# Shaping a minibinder against an archaeal single-stranded DNA binding protein

A tryptophan sits on a strand of Ssb, an archaeal single-stranded DNA binding protein, offering a partner both a broad ring and a hydrogen bond donor. It belongs to the site addressed here by an 81-residue helical minibinder. All structures and binding outcomes below come from computation, and none has been measured.

Target sequence: MIAQLIPGMKDLKINGKIDSKSEKRSVNTRYGKTFVCDVLLKDESGKVELTLWGDQAGLVKEGDNVEIHGAYTTEWQGITKLNIPKSGEIKKV

Starting binder: GNNLSASELRRAIRAIIERIVREGEAQARRLGVDPERAAELMRRQESQIYPGADTKREAEDMAEETYLMVMDQIQREADAQ

This is the structural model for those sequences.
């Protein structure tokens, strides 16, 4: 459940709904330009911040139900964040 | 690809982080943001990578995600100036 997420967890399987999604923005990296958006993911227990990159940033919209595999949590500037590494995935359900 | 010992993994992670810090500092300089800001963001995240990663691949994935987060934050701070 999302309310139980604390920094330092890994190998997470999370089911939730996209509560909000920021406008997509571009970021220049050593690999070229990529895109990013910030998402608030919710379930019946709570909400968690999630950042989506590249094609994943365009995959979802508010209200979508998603299933996430292989995620981990960190503390980013005082806030618990959910992260999806390259080896993980997010998919609409 | 075999798993590394704990000490080998720590050395590999440190090397990755040091490279990413230098890249973040260079990006900050190009955008007119204090390079120490990029270094600070990376250093705060380093302690979360070590206890969270069991393999070199996990550490690389976490470090890469951290790199992207730092680049995004530096870009946002530059845009706000």

That tryptophan is the target's W53, joined on the strands by Y72 and W76 and in the loops by K10, R30 and Y31. The binder's third helix supplies most of the contacts. Each design is compared with the template, meaning the best design so far, and every substitution is in the binder.

## The third helix and the target's strands

L68Y with Q75T is predicted to bind worse than the start. The tyrosine meets target T29 and W53 as leucine did, while threonine loses a faint contact with target S26 and N28. Binder Q45 and E64 also lose hydrogen bonds. The larger ring may displace the helix, but neither substitution is tested alone.

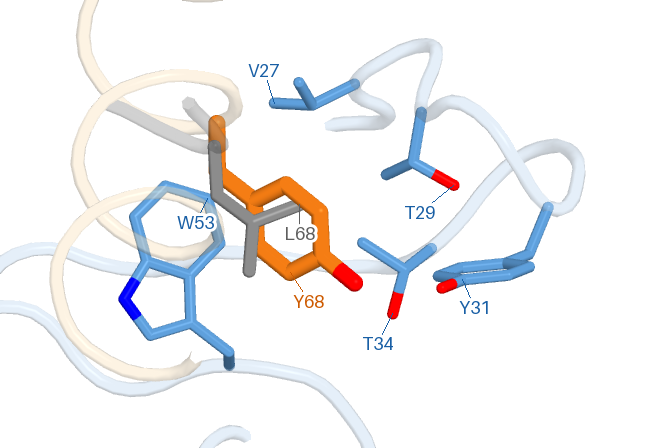
L68Y near target T29, Y31 and W53, with the old side chain in gray, the new one in orange and target residues in blue. Only one of the repeated predictions is pictured each time, with dashes for its possible hydrogen bonds; only those that persist from model to model count as bonds in the text.

R76Q leaves the modelled interaction about the same and is not kept. The arginine forms a salt bridge with target D38 but also lies against the like-charged target R25. Glutamine only grazes R25, so an attraction and a repulsion may disappear together.

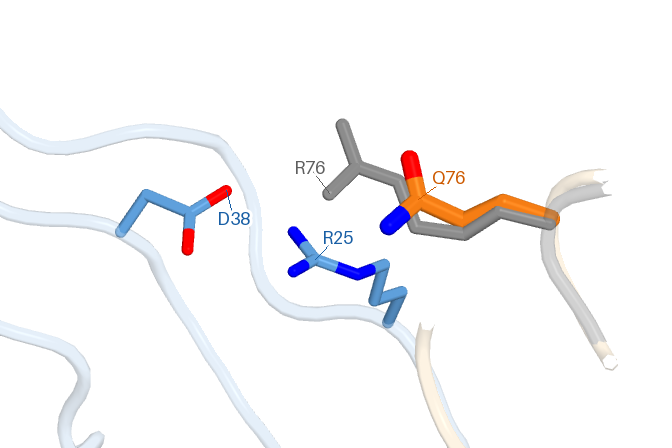
R76Q beside target R25 and D38.

Together, D61H and E65S are predicted to be harmless, though no improvement. Position 61 shifts its contact from target P85 to K86. Serine gives up the glutamate's hydrogen bond to target W53 and hardly reaches the surface, which suggests that binder E65 contributes little overall.

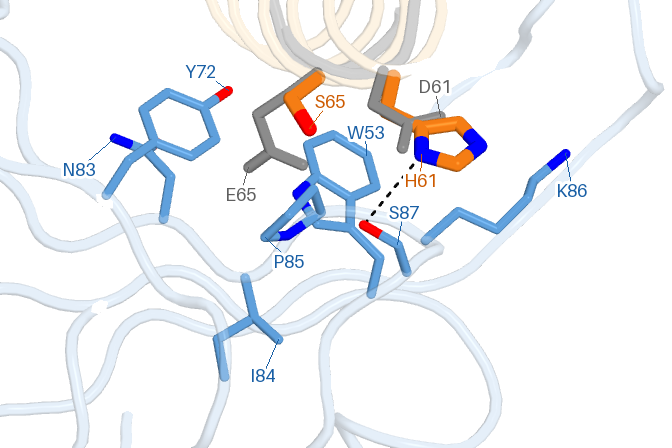
D61H and E65S with target W53, Y72 and the stretch from N83 to S87.

For E65L the predicted effect is positive, and this design becomes the template. Leucine cannot hydrogen bond to target W53, but it keeps the contact with N83 and adds one with Y72. A plausible reason is that leucine covers this partly aromatic patch without the cost of stripping water from a charged group.

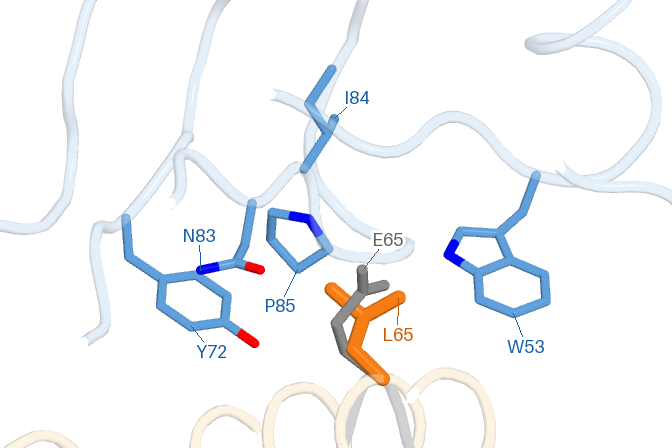
E65L among target W53, Y72 and N83.

## The loops and the surface between R25 and W76

Pairing E23D with G52Y makes no clear difference to predicted binding, and the template stays. On the first helix, the shorter acid preserves the salt bridge to target R30. On the second, tyrosine touches target G8 and its backbone hydrogen bonds to K10, without evident benefit.

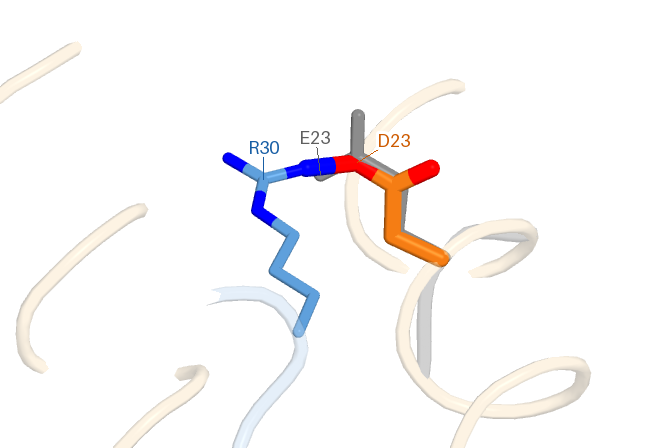
E23D next to target R30.

With Q73I and Q75F, the modelled interaction gets weaker. Isoleucine still rests against target W76. Phenylalanine spreads over target S26, V27 and N28 but loses the glutamine's hydrogen bond to the N28 backbone, and binder Q27, L31 and V70 lose contacts too. The ring may be a poor exchange for that polar link, although the isoleucine could share the blame.

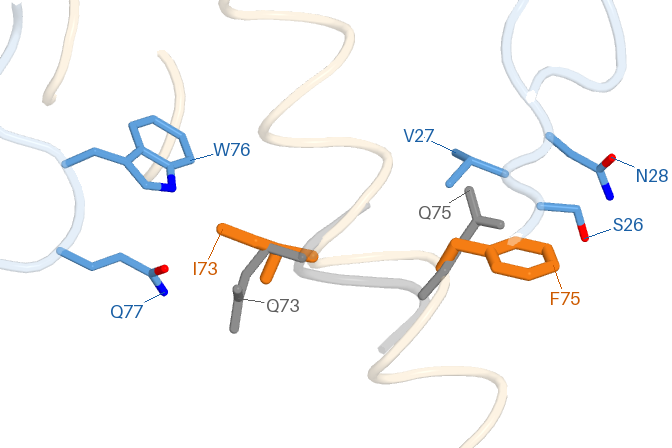
Q75F and Q73I with target S26, V27, N28, W76 and Q77.

V70F plus D72Y is predicted to be harmful. Tyrosine reaches target V27, V36, T51 and W53 and hydrogen bonds to D38, but the aspartate's salt bridge with target R25 is gone. Phenylalanine loses the valine's contact with target W76, and several first-helix contacts lapse. Broad coverage at one position need not improve the whole interface.

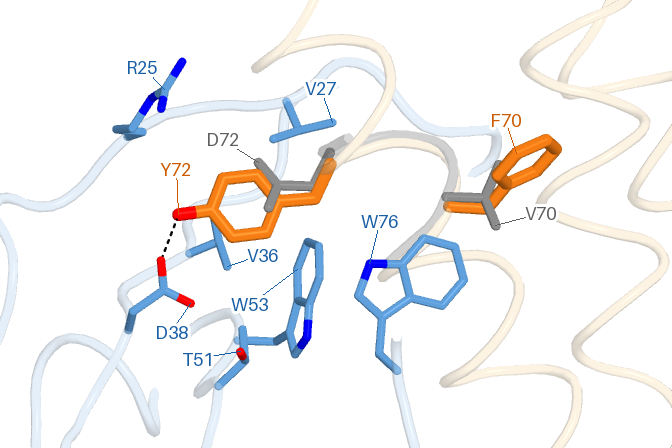
D72Y and V70F with target R25, V27, D38, W53 and W76.

Q27Y has a neutral predicted effect and is set aside. Glutamine touches target T29 and hydrogen bonds to its backbone, whereas tyrosine does both with N28. This looks like an even trade along the same stretch of chain.

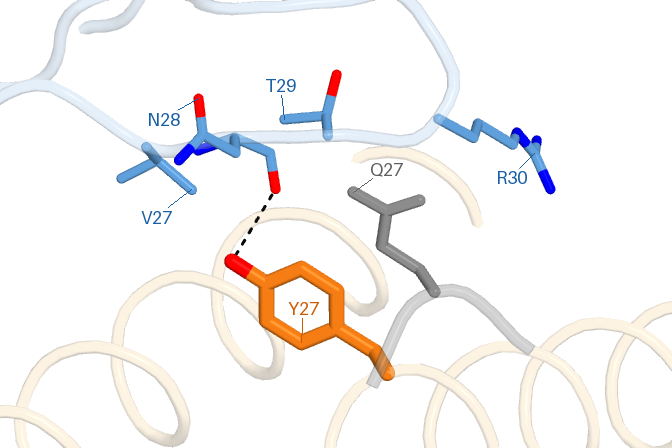
Q27Y alongside target V27, N28, T29 and R30.

A design carrying L65N and M69D is predicted to bind about as well as the template, which is retained. Asparagine replaces the leucine's nonpolar contacts with hydrogen bonds to target Y72 and the I84 backbone. Aspartate stays against target W76 and turns the methionine's contact with K81 into a salt bridge. Polar groups seem acceptable here when they find partners.

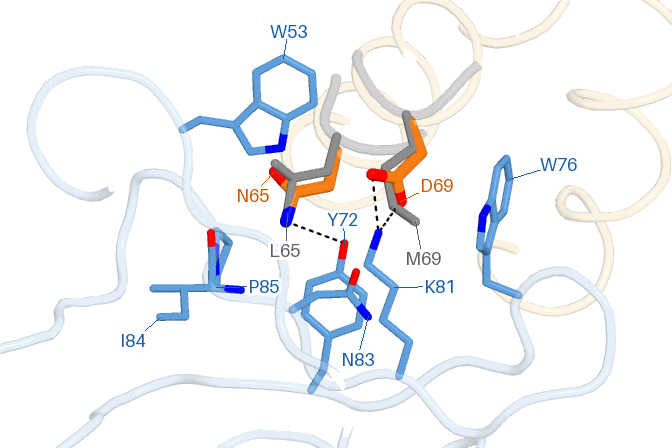
L65N and M69D with target Y72, W76, K81 and I84.

## The R30 loop and the stretch from N83 to S87

Q27D and D61E together are predicted to be helpful, and both enter the template. Aspartate leaves target T29 and settles against the positively charged target R30. Glutamate, one carbon longer than the residue it replaces, keeps its contact with target P85 and hydrogen bonds to both the side chain and backbone of S87. Either charge matching or added reach could explain the gain.

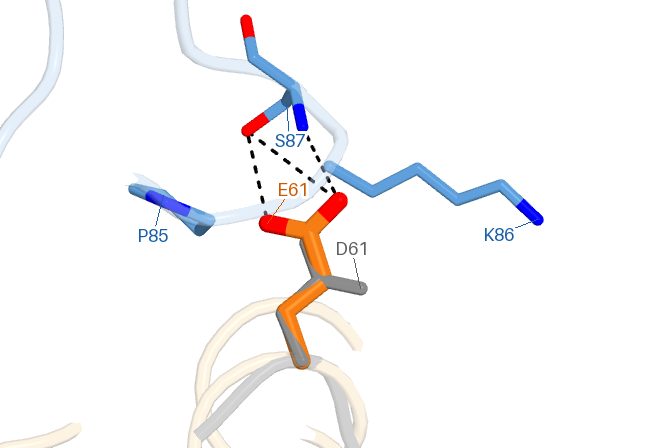
D61E beside target P85, K86 and S87.

The predicted effect of M62G with Y67L is negative. Glycine removes most of the methionine's contact with target Y72. Leucine only brushes target R30, where tyrosine lay along T29, R30 and Y31 and hydrogen bonded to the R30 backbone. Both losses could matter, and glycine also tends to destabilize a helix.

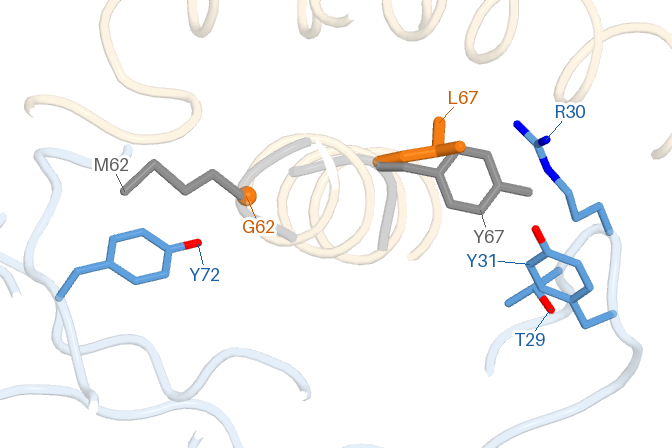
Y67L and M62G with target T29, R30, Y31 and Y72.

R57F leaves predicted binding essentially unchanged and is not carried forward. The arginine has no lasting target contact in this comparison, while phenylalanine leans on target S87. A small polar residue probably offers the ring little surface to bury.

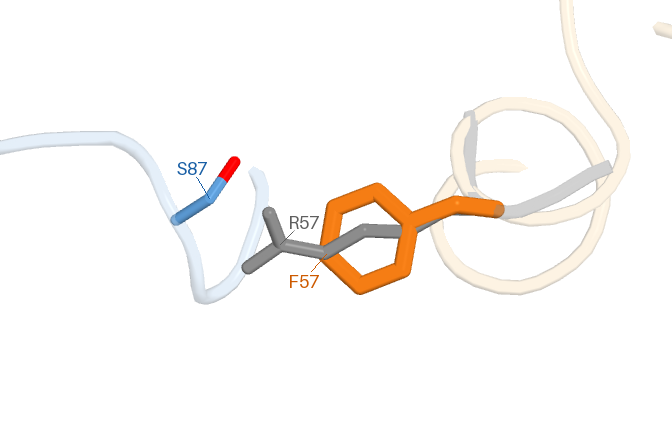
R57F near target S87.

When G52L and L65H are combined, the modelled interaction gets stronger, and the pair joins the template. Binder L52 keeps the backbone hydrogen bond to target K10 and adds contact with G8. Histidine exchanges the leucine's contact with target Y72 for contact and a hydrogen bond with N83, and binder E64 regains its bond to target Y31. The gain could come from the histidine, from replacing a helical glycine, or from both.

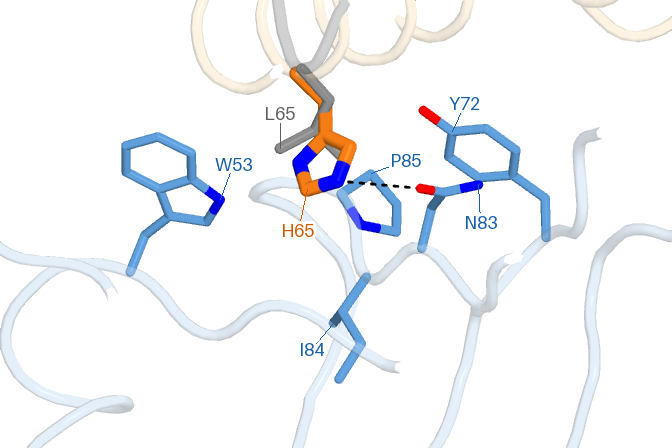
L65H among target W53, Y72 and N83.

## Around W53 and along the third helix

L68M is predicted to be harmless but brings no gain, so leucine stays. Methionine keeps the contacts with target T29 and W53 and extends to Y31. The leucine apparently covers this surface well enough already.

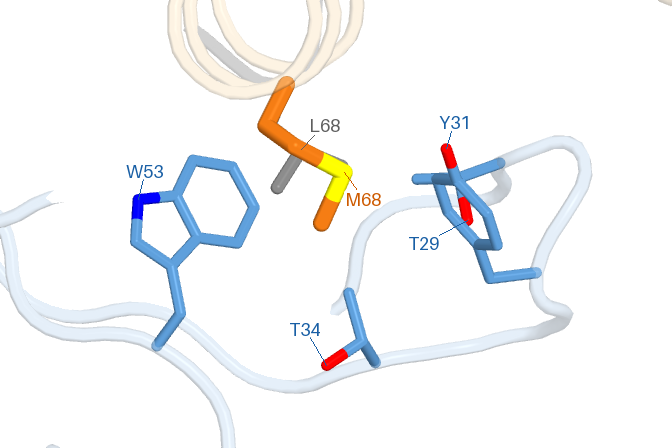
L68M with target T29, Y31 and W53.

With E61Q and D72Q, the modelled interaction holds steady and the template is unchanged. Binder Q61 hydrogen bonds to the backbone of target K86 and S87. Binder Q72 remains against target V27 and W53, trades the salt bridge with R25 for a hydrogen bond, and no longer places a negative charge near D38. Hydrogen bonding may matter more than charge at these positions.

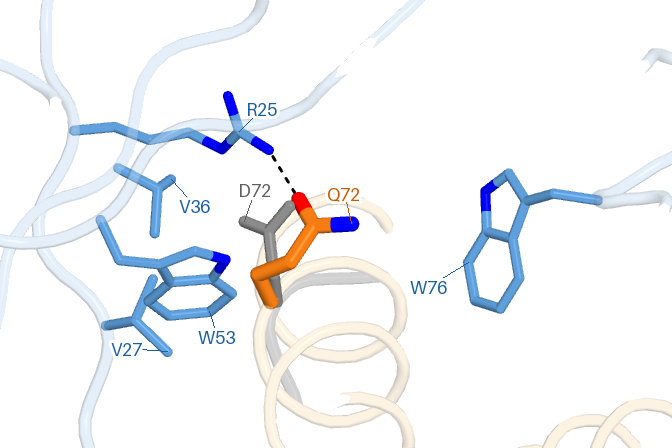
D72Q with target R25, V27 and W53.

E61L combined with R76D is predicted to bind worse. Leucine cannot make the glutamate's hydrogen bonds to target S87 and only skims that loop. Aspartate loses the arginine's contacts with target R25 and D38. Since R76Q gave up the same salt bridge at no clear cost, position 61 is the likelier cause, though the charge reversal could also contribute.

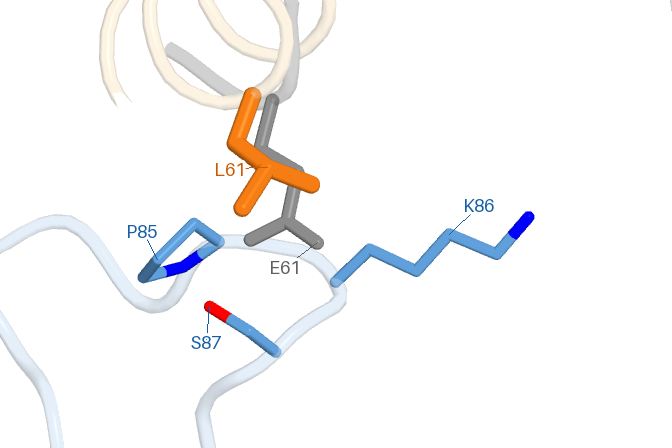
E61L beside target P85, K86 and S87.

The predicted effect of E23L with L68M is neutral, and neither is adopted. Binder L23 still lies against target R30 without the salt bridge, and methionine again adds target Y31 to its contacts. The bridge may be dispensable because binder D27 also offers that arginine a negative charge.

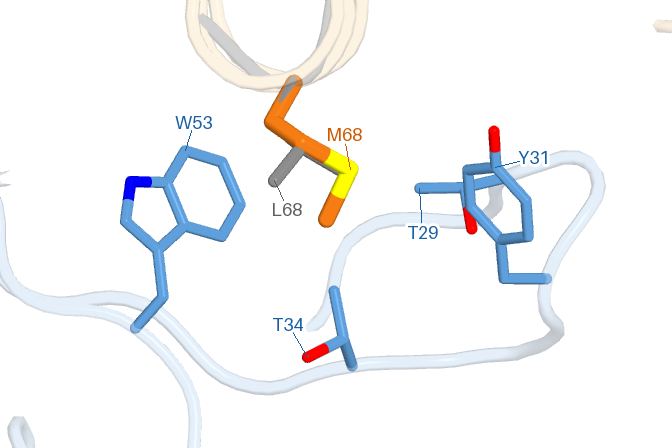
L68M near target T29, Y31, T34 and W53.

L68Q is predicted to bind much like the template, which keeps its leucine. Glutamine maintains contact with target W53 but not T29, and binder D27 loses its salt bridge with target R30. The contacts do not explain why these losses cost so little.

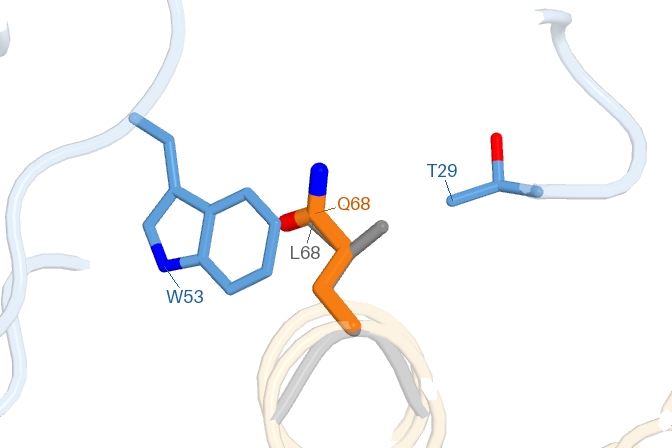
L68Q beside target T29 and W53.

H65L together with Y67T produces no clear change in predicted binding, so the template stands. Leucine loses the hydrogen bond to target N83 but touches W53, Y72 and N83, while threonine abandons the tyrosine's contacts with the target's R30 loop. The two effects may offset each other. Alternatively, binder Y67 may be dispensable, which would point to M62G as the harmful half of the earlier pair.

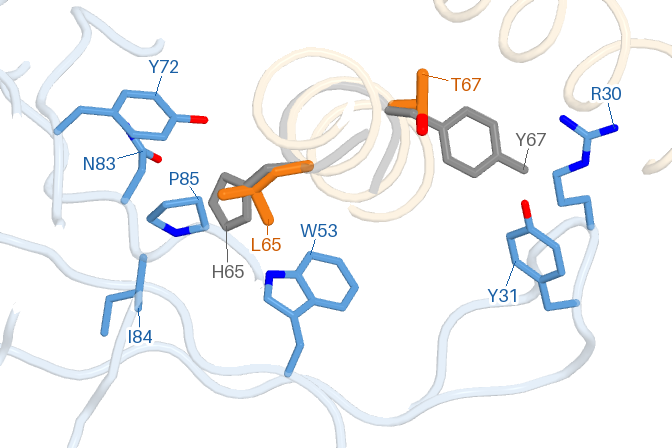
H65L and Y67T with target R30, Y31, W53, Y72 and N83.

## The whole interface

The best design carries Q27D, G52L, D61E and E65H relative to the start, with position 65 passing through leucine on the way. It is predicted to bind far better than the starting binder, and its interface is modelled with confidence.

Best design: GNNLSASELRRAIRAIIERIVREGEADARRLGVDPERAAELMRRQESQIYPLADTKREAEEMAEHTYLMVMDQIQREADAQ

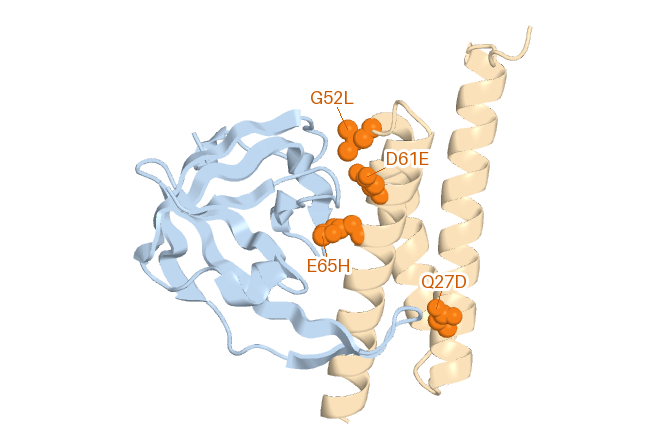
The final complex, with the target in pale blue, the binder in pale orange and side chains that differ from the start as orange spheres.

The predictions favor a helix that lays moderately sized nonpolar side chains on the target's aromatic residues: binder M62 on target Y72, L68 on W53, and M69 and V70 on W76. Position 68 also accepts methionine or glutamine. At position 65, leucine in place of glutamate is the only gain isolated by a single substitution, while histidine and asparagine, both making hydrogen bonds, serve in combination with other changes.

Around this core, the models favor polar side chains that reach a partner. These include glutamate or glutamine at 61 for target S87, aspartate or glutamine at 72 for target R25, and glutamine at 75 for the backbone of target N28. The best design also sets D27 against target R30 and L52 against target G8, though neither is tested alone. Binder D54 and E58 pair with target K10, and Q45 and Q48 bond to the backbone of target E75, but these positions are never varied.

The changes to avoid all come from paired substitutions, so each warning is tentative. Predicted binding falls in designs that put aromatic rings at 68, at 70 and 72, or at 75, in the design that trims 62 to glycine along with Y67L, and in the one that combines a nonpolar 61 with an acidic 76. Overall, the predictions favor modest side chains over the aromatic surface and well-placed hydrogen bonds at its edges.